Client: The target is a bacterial DUF4258 domain-containing protein: MQVTKHAKERMKERCGLNDKSSERLAKIAYEKGLRHGDLTGNLKKWVDKQYFYNRQANQVRLYGDKAYIFHNQKLITVIQIPHNLVKEVVRISKKGIGVGC

The starting nanobody, numbered sequentially like the target, is: EVQLVESGGGLVQAGGSLRLSCAASGFTLSIANTTWYRQAPGKEREWVAAINSGGETIYADSVKGRFTISRDNSKNTVYLQMNSLKPEDTAVYYCNVRIPVGDGYLDEYWGQGTQVTVSS

Co-folded model of the target and the binder:
């Protein structure tokens, strides 16, 4: 999984991960995270804002309490999901897989 | 079939105004993120203004206070009102939309562009 320099810095800052662990988690998030089409309500609105501010992005995955922002299969950045919306991620996730970091 | 048709470009004197339109068919603009880009000869394409599905707007610093993006959902059209035009605003202006598709990707579509020329 390709990860930008910016995304590696965000993964270290927000998740405490080194480069190899960041690449592994990005792959897991890409494969198992919630997709734009899975979302409704305020969570969907919040994700739409992230596309708006990250105009290079064409995919998002919500995994744990983080949003992973991609262009194709390249991780561009990682964003903290607002606390009040994380509950919605858990509710939608049928596997509860997304502990994230 | 998704189609975007820009219009409203032309020749205008510095200090003047133009309103560009981006009329969409094959989808509803209210679900899309729409961005106006421009490209001057010999330069890279740059974003100018954008409006999202929720109606929020953002502007590049070079046009803030002079340009206004808006959407009329009844006409499925996005507008760019350009006031206080300067020679450096001369470019081909492109309408860009990003639309959600079924597998969680955003598809991207471009219009063919409309020329804006600002004379001194």
């Amino acid at each position: 999984m390709q990860v930008t320099k910016h995304a590696k810095e965000r993964m270290k800052e927000r998740c405490g991960l080194n480069d190899k662990s960041s690449e592994r988690l990005a792959k897991i998030a890409y494969e198992k995270g919630l997709r734009h089409g899975d979302l409704t309500g305020n969570l969907k609105k919040w994700v739409d804002k992230q596309y708006f501010y990250n105009r290079q992005a064409n995919q998002v995955r919500l995994y744990g309490d983080k949003a992973y922002i991609f262009h194709n299969q390249k991780l561009i950045t990682v964003i903290q999901i607002p606390h009040n919306l994380v509950k919605e991620v858990v509710r939608i996730s049928k596997k509860g897989i997304g502990v994230g970091c | 079939e998704v189609q975007l048709v820009e219009s409203g470009g032309g020749l205008v004197q510095a200090g003047g105004s133009l309103r560009l339109s981006c009329a969409a068919s094959g989808f509803t603009l209210s679900i899309a993120n729409t961005t106006w880009y421009r490209q001057a000869p010999g330069k890279e394409r740059e974003w100018v203004a954008a409006i999202n599905s929720g109606g929020e707007t953002i502007y590049a610093d070079s046009v803030k206070g002079r340009f206004t993006i808006s959407r009329d959902n009844s006409k499925n059209t996005v507008y760019l009102q350009m006031n206080s035009l300067k020679p450096e605003d001369t470019a081909v202006y492109y309408c860009n939309v990003r639309i959600p598709v079924g597998d969680g990707y955003l598809d991207e579509y471009w219009g063919q562009g409309t020329q804006v020329t600002v004379s001194s």

Consultant: Every structure and outcome here is computed, and none is confirmed by experiment.

Client: Does E56W/R98M/L106E weaken or strengthen the binder's grip on the target?

Consultant: It is predicted to weaken it. Neither design settles into a reliable pose, so contacts cannot explain why. The starting sequence remains the template, the best design so far.

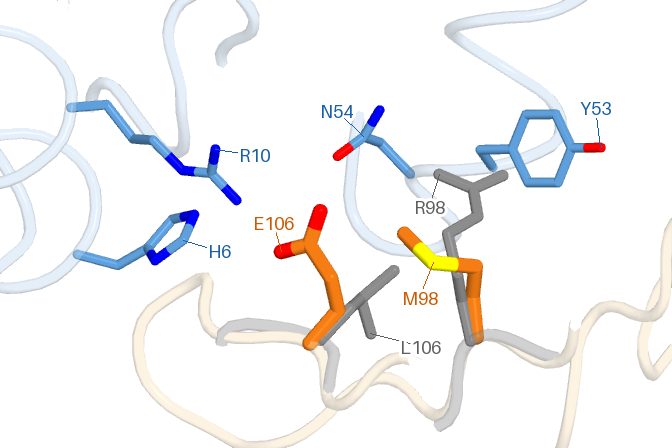
R98M/L106E near target H6, R10, Y53 and N54, with the old binder overlaid on the new pose, old side chains gray, new ones orange and target residues blue. These views use one predicted model apiece and draw its polar contacts as dashes; the description keeps to bonds found in a majority of the models.

Client: Should N33Y/E56Q go into affinity maturation?

Consultant: It is optional; predicted binding seems unaffected. With these CDR1 and CDR2 edits the pose is still uncertain, and the template stays.

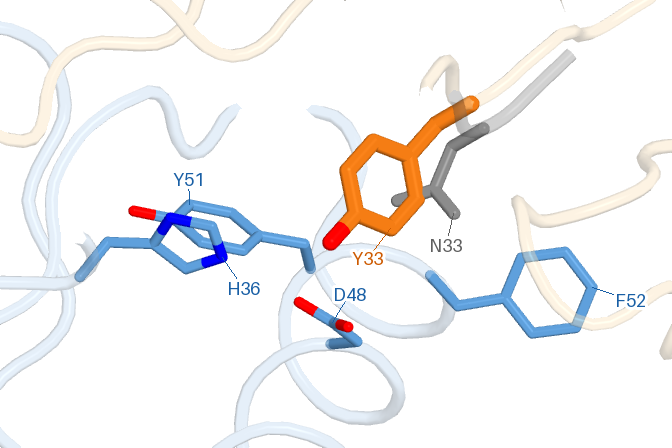
N33Y beside target H36, D48, Y51 and F52.

Client: Would the binder bind better or worse after E108S?

Consultant: Better, in the model, so this becomes the template. A credible pose now emerges, although the new CDR3 serine makes no consistent contact with the target. Removing the glutamate may help indirectly, perhaps through the loop's shape.

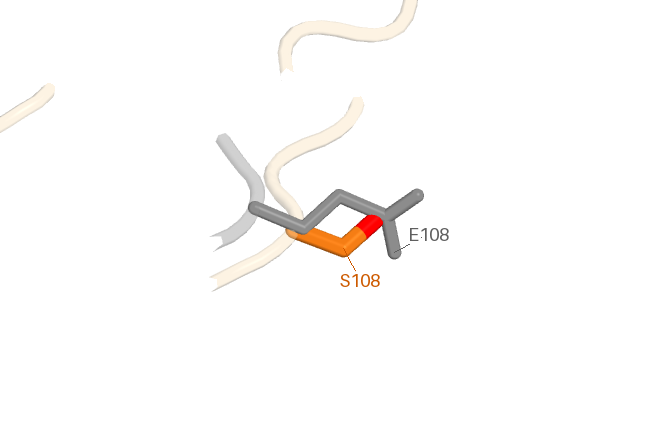
E108S, with no target residue near enough to draw.

Client: Characterise the binding outcome of N52T.

Consultant: Predicted binding is impaired. The template's N52, in CDR2, rests against F52 on a target helix, and with threonine the pose becomes unreliable. A side chain that branches close to the backbone may fit poorly against that ring.

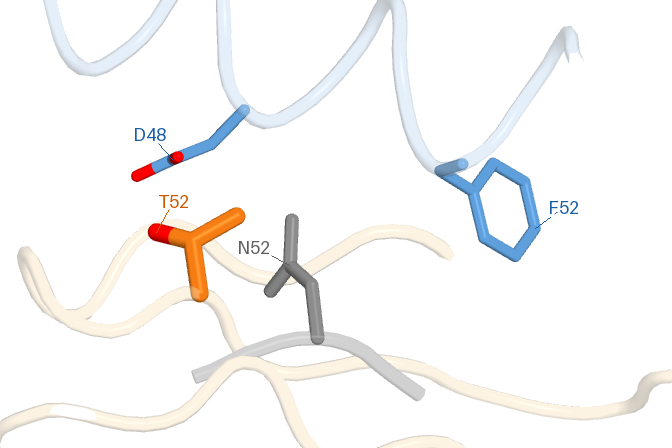
N52T with target D48 and F52.

Client: What is the impact of A50V on binding strength?

Consultant: Computed binding strength decreases. The binder's A50, also in CDR2, lies against the same target F52, and the valine mutant has no dependable pose. Valine is more hydrophobic, but there is probably room for little more than alanine's methyl group.

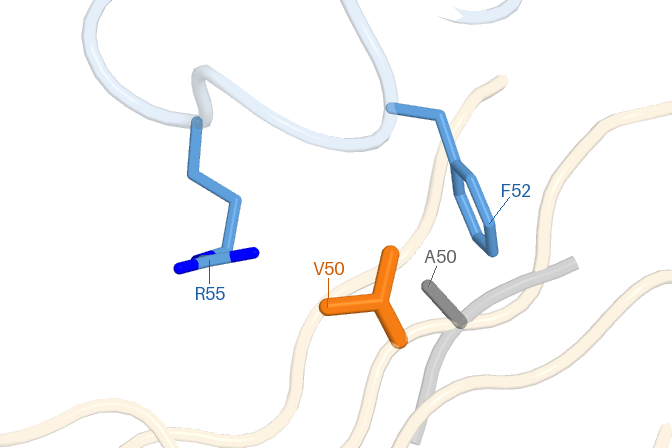
A50V with target F52 and R55.

Client: Is the binder improved by R98L/G104Y?

Consultant: It appears not; predicted binding worsens sharply and the pose becomes uncertain. In the template's CDR3, R98 hydrogen-bonds to the backbone of target Y51, R55 and A57 and leans on R55, while G104 grazes target H36, G37, Y51 and N58. Leucine cannot make those bonds and tyrosine may crowd the loop, so either could be responsible.

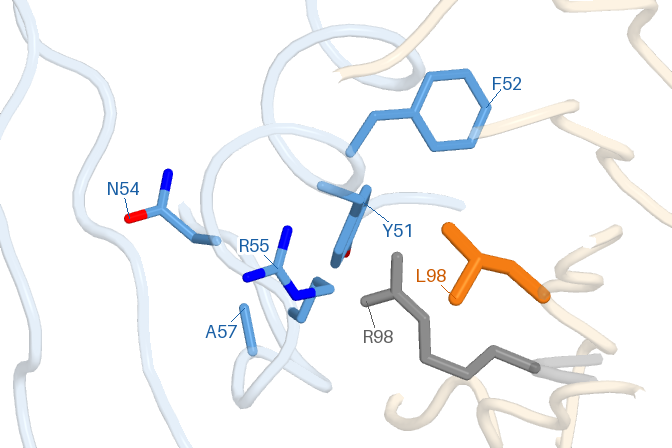
R98L with target Y51, F52, R55 and A57.

Client: Does I58L/P100I weaken or strengthen the grip?

Consultant: It strengthens the predicted grip, and both edits join the template. In CDR2, I58 touches only target F52, whereas leucine also reaches Y53. In CDR3, isoleucine meets target H36, where proline has no lasting contact. The added packing may outweigh a lost salt bridge between binder D103 and target R35, though neither edit can be credited alone.

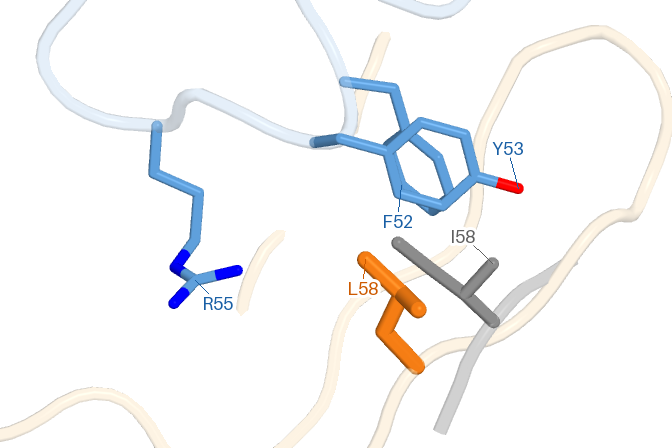
I58L with target F52, Y53 and R55.

Client: Should E56V go into affinity maturation?

Consultant: No; it seems to undermine modelled binding. The binder's E56 hydrogen-bonds to target Y53, while valine instead sits against target F52. That nonpolar contact apparently does not repay the loss of a partner for the tyrosine.

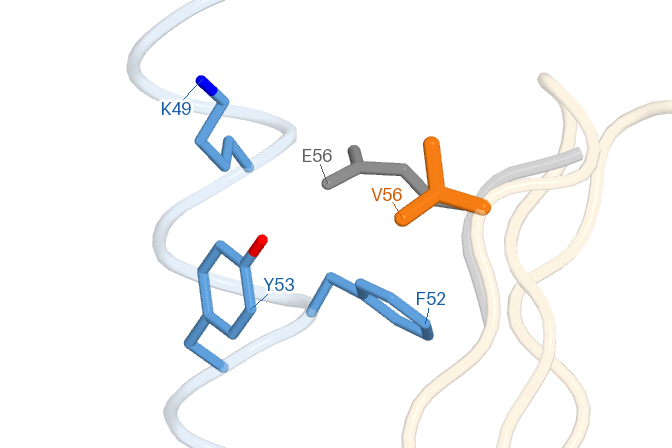
E56V with target K49, F52 and Y53.

Client: Would binding be better or worse after I100L?

Consultant: Worse, the prediction suggests. Both isomers contact target H36, while binder Y105 moves its hydrogen bond from target N58 to Q59. Isoleucine's shape may position CDR3 better, but the contacts do not clearly explain the drop.

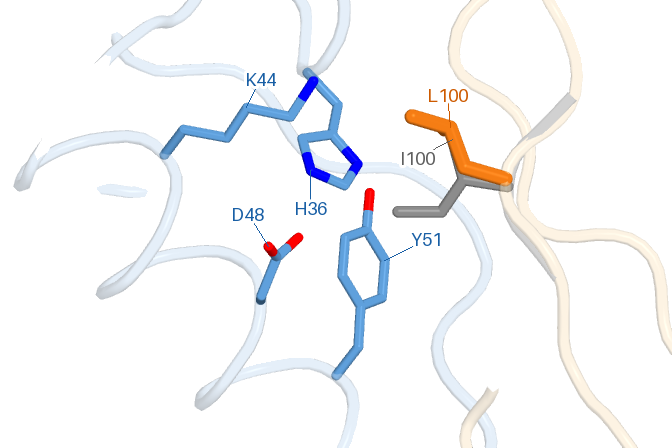
I100L with target H36, K44, D48 and Y51.

Client: Characterise the outcome of L106I.

Consultant: Predicted binding is greatly improved, making this the template. Isoleucine keeps this CDR3 position against target Y51 and N58, though leucine's backbone hydrogen bond with N58 disappears. Binder E56, I100 and D103 gain packing with target Y53, D48 and R35 respectively, while binder Y105 lets go of target N58 and N72. I infer that the branching change reseats the loop more snugly.

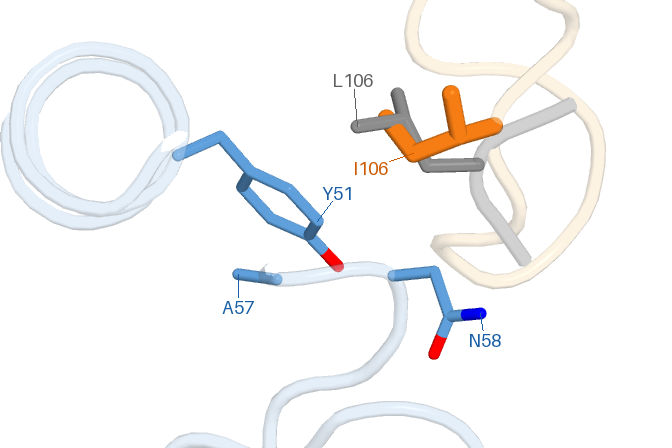
L106I with target Y51, A57 and N58.

Client: What does L58I/I106L/S108E do to binding strength?

Consultant: Predicted strength falls steeply. These edits restore starting residues, yet binder position 58 still meets target F52 and Y53, position 106 still meets target Y51 and N58, and position 108 still has no stable partner. The backbone of binder D103 loses its hydrogen bond to target Q59, but that hardly explains so large a fall.

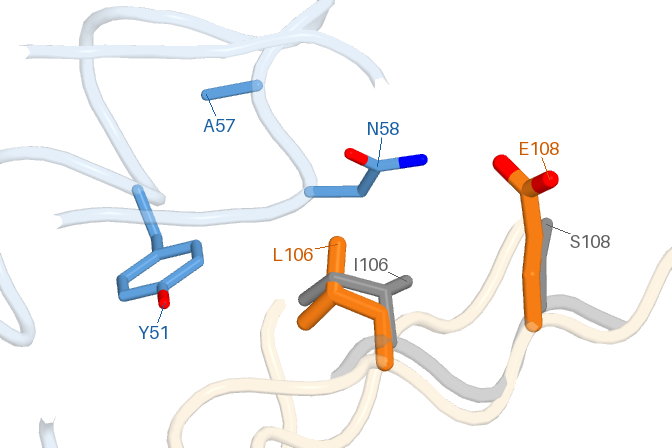
I106L/S108E with target Y51, A57 and N58.

Client: Is the binder improved by I31N/L58K/R98N?

Consultant: Apparently not; computed binding worsens. CDR1 position 31 has no persistent contact either way. Lysine at 58 keeps target F52 but loses Y53, and binder E56 stops packing against both rings. Asparagine at 98 seems too short to reproduce arginine's bonds to the backbone of target R55 and A57. Any of these losses could contribute.

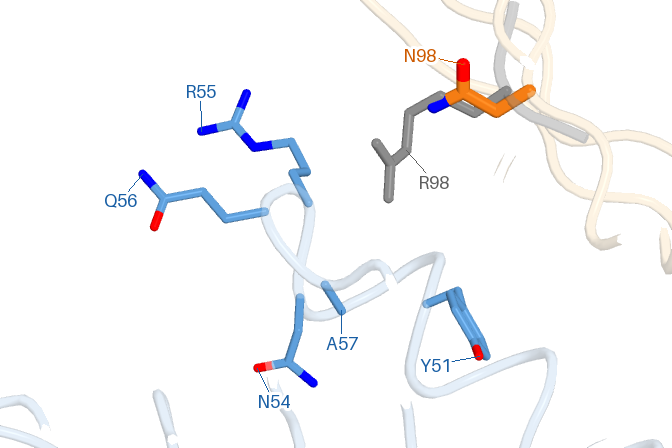
R98N with target Y51, N54, R55 and A57.

Client: Does V101R weaken or strengthen the grip?

Consultant: Neither; the predicted grip is essentially unchanged, so the template stays. This CDR3 valine has no regular partner, and arginine only brushes target H36. Binder G102 gains a backbone hydrogen bond with target G37, and binder Y105 bonds to target Y30. Against that, binder E56 loses packing with target F52 and Y53, as does binder D103 with target R35. The changes may cancel.

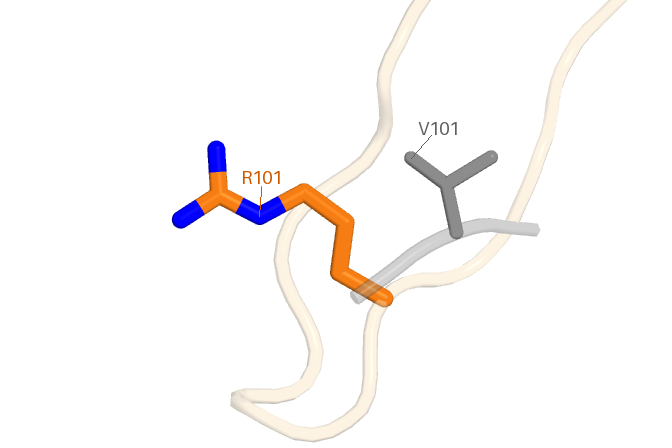
V101R, with no target residue within drawing range.

Client: Should N52W/I106H go into affinity maturation?

Consultant: No; it seems to undermine predicted binding severely, leaving no trustworthy pose. Tryptophan may be too bulky where binder N52 meets target F52, and the more polar histidine may poorly replace isoleucine against target Y51 and N58. Their effects cannot be separated.

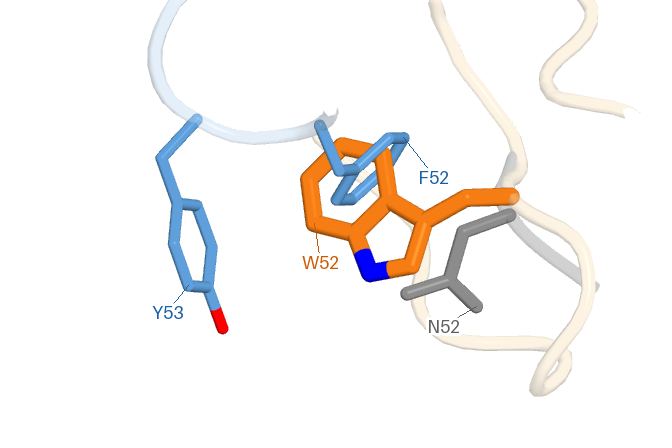
N52W with target F52 and Y53, the mutant overlaid on the template's pose.

Client: Would binding be better or worse after T35L/E56V/I100Q?

Consultant: Much worse, by prediction, and the pose is no longer well defined. In the template, CDR1's T35 skims target R55, E56 lies against target F52 and Y53 and bonds to the latter, and I100 nestles against target H36, D48 and Y51. E56V is unfavorable alone in an earlier template; added bulk at 35 and polarity at 100 may compound that.

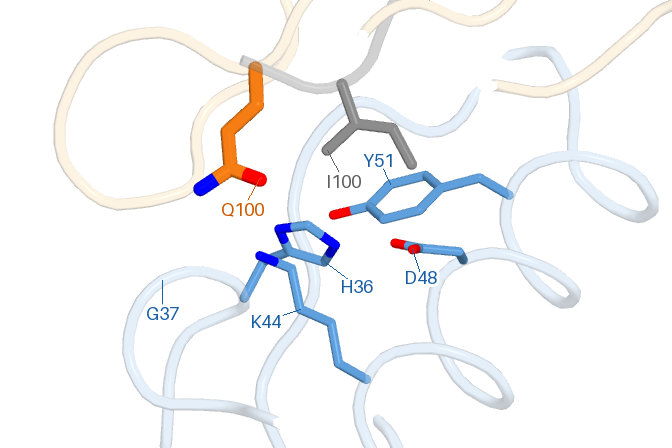
I100Q with target H36, G37, D48 and Y51.

Client: Characterise the outcome of R98S/I100N/D103I.

Consultant: Modelled binding is heavily impaired, with no convincing pose. Serine lacks R98's reach to the target backbone, and asparagine lacks I100's nonpolar surface. Isoleucine cannot reproduce binder D103's salt bridge with target R35 or its side-chain bond to the backbone of target G37. With all changed together, no single cause stands out.

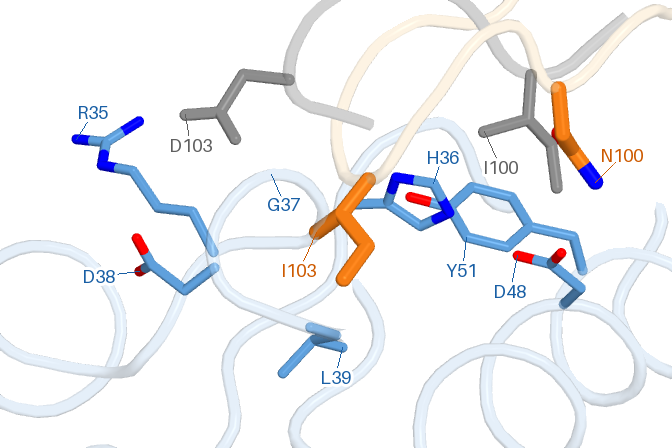
D103I/I100N with target R35, H36, G37, D48 and Y51, the mutant overlaid on the template's pose.

Client: What is the impact of V101R/G102D/Y105G on binding strength?

Consultant: Predicted strength increases, and this becomes the template. The backbone of binder R101 now bonds to target H36. Binder D102 rests on target G37 and bonds to it backbone to backbone, where glycine only grazes H36. Position 105 trades tyrosine's packing against target Q59 for glycine's light touch on N58 and Q59. Binder E56 loses target F52, and binder D103 loses its packing and salt bridge with target R35.

Since V101R alone is neutral, the gain seems to need at least one of the other edits. Glycine's flexibility may let CDR3 lie along the target's loop.

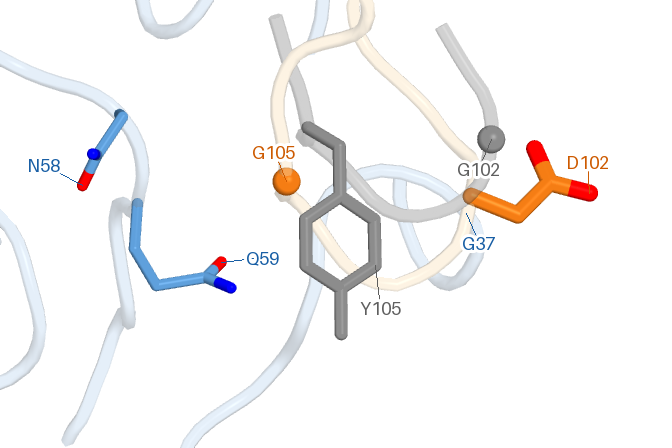
G102D/Y105G with target G37, N58 and Q59.

Client: Which design is best overall?

Consultant: That last mutant, carrying I58L/P100I/V101R/G102D/Y105G/L106I/E108S. It is predicted to bind far better than the start, with a confidently modelled interface: EVQLVESGGGLVQAGGSLRLSCAASGFTLSIANTTWYRQAPGKEREWVAAINSGGETLYADSVKGRFTISRDNSKNTVYLQMNSLKPEDTAVYYCNVRIIRDDGGIDSYWGQGTQVTVSS

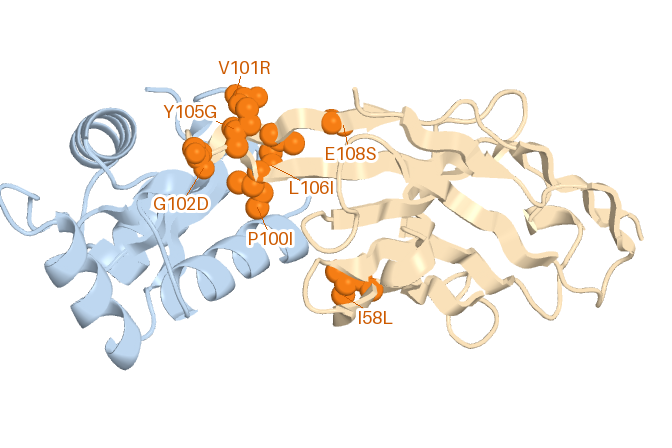
The final complex, with the target pale blue, the binder pale orange and side chains that differ from the start as orange spheres.

Client: What does this target want from a binder?

Consultant: The predictions favor a close fit around its aromatic helix residues. Target F52 is cradled by binder N33, A50, N52 and L58, with small alanine preferred at 50 and asparagine at 52. Target Y53 takes packing from L58 and a hydrogen bond from E56, which also touches target K49. Target Y51 is flanked by binder I100 and I106, where isoleucine outperforms leucine at both positions.

They also favor hydrogen bonds around that core. Binder R98 supplies a long donor for the backbone of target R55 and A57, while framework W47 rests against R55. The backbone of binder residues 101 to 104 bonds to target H36, G37, Q59, R61 and Y51, with glycine at 105 in the best design. The salt bridge to target R35 appears dispensable.

The predictions argue against bulk or branching at binder positions 50 and 52, valine at 56 and glutamate at 108. Replacing R98 or putting polar residues at 100 or 106 also looks risky, though that evidence comes only from combined edits.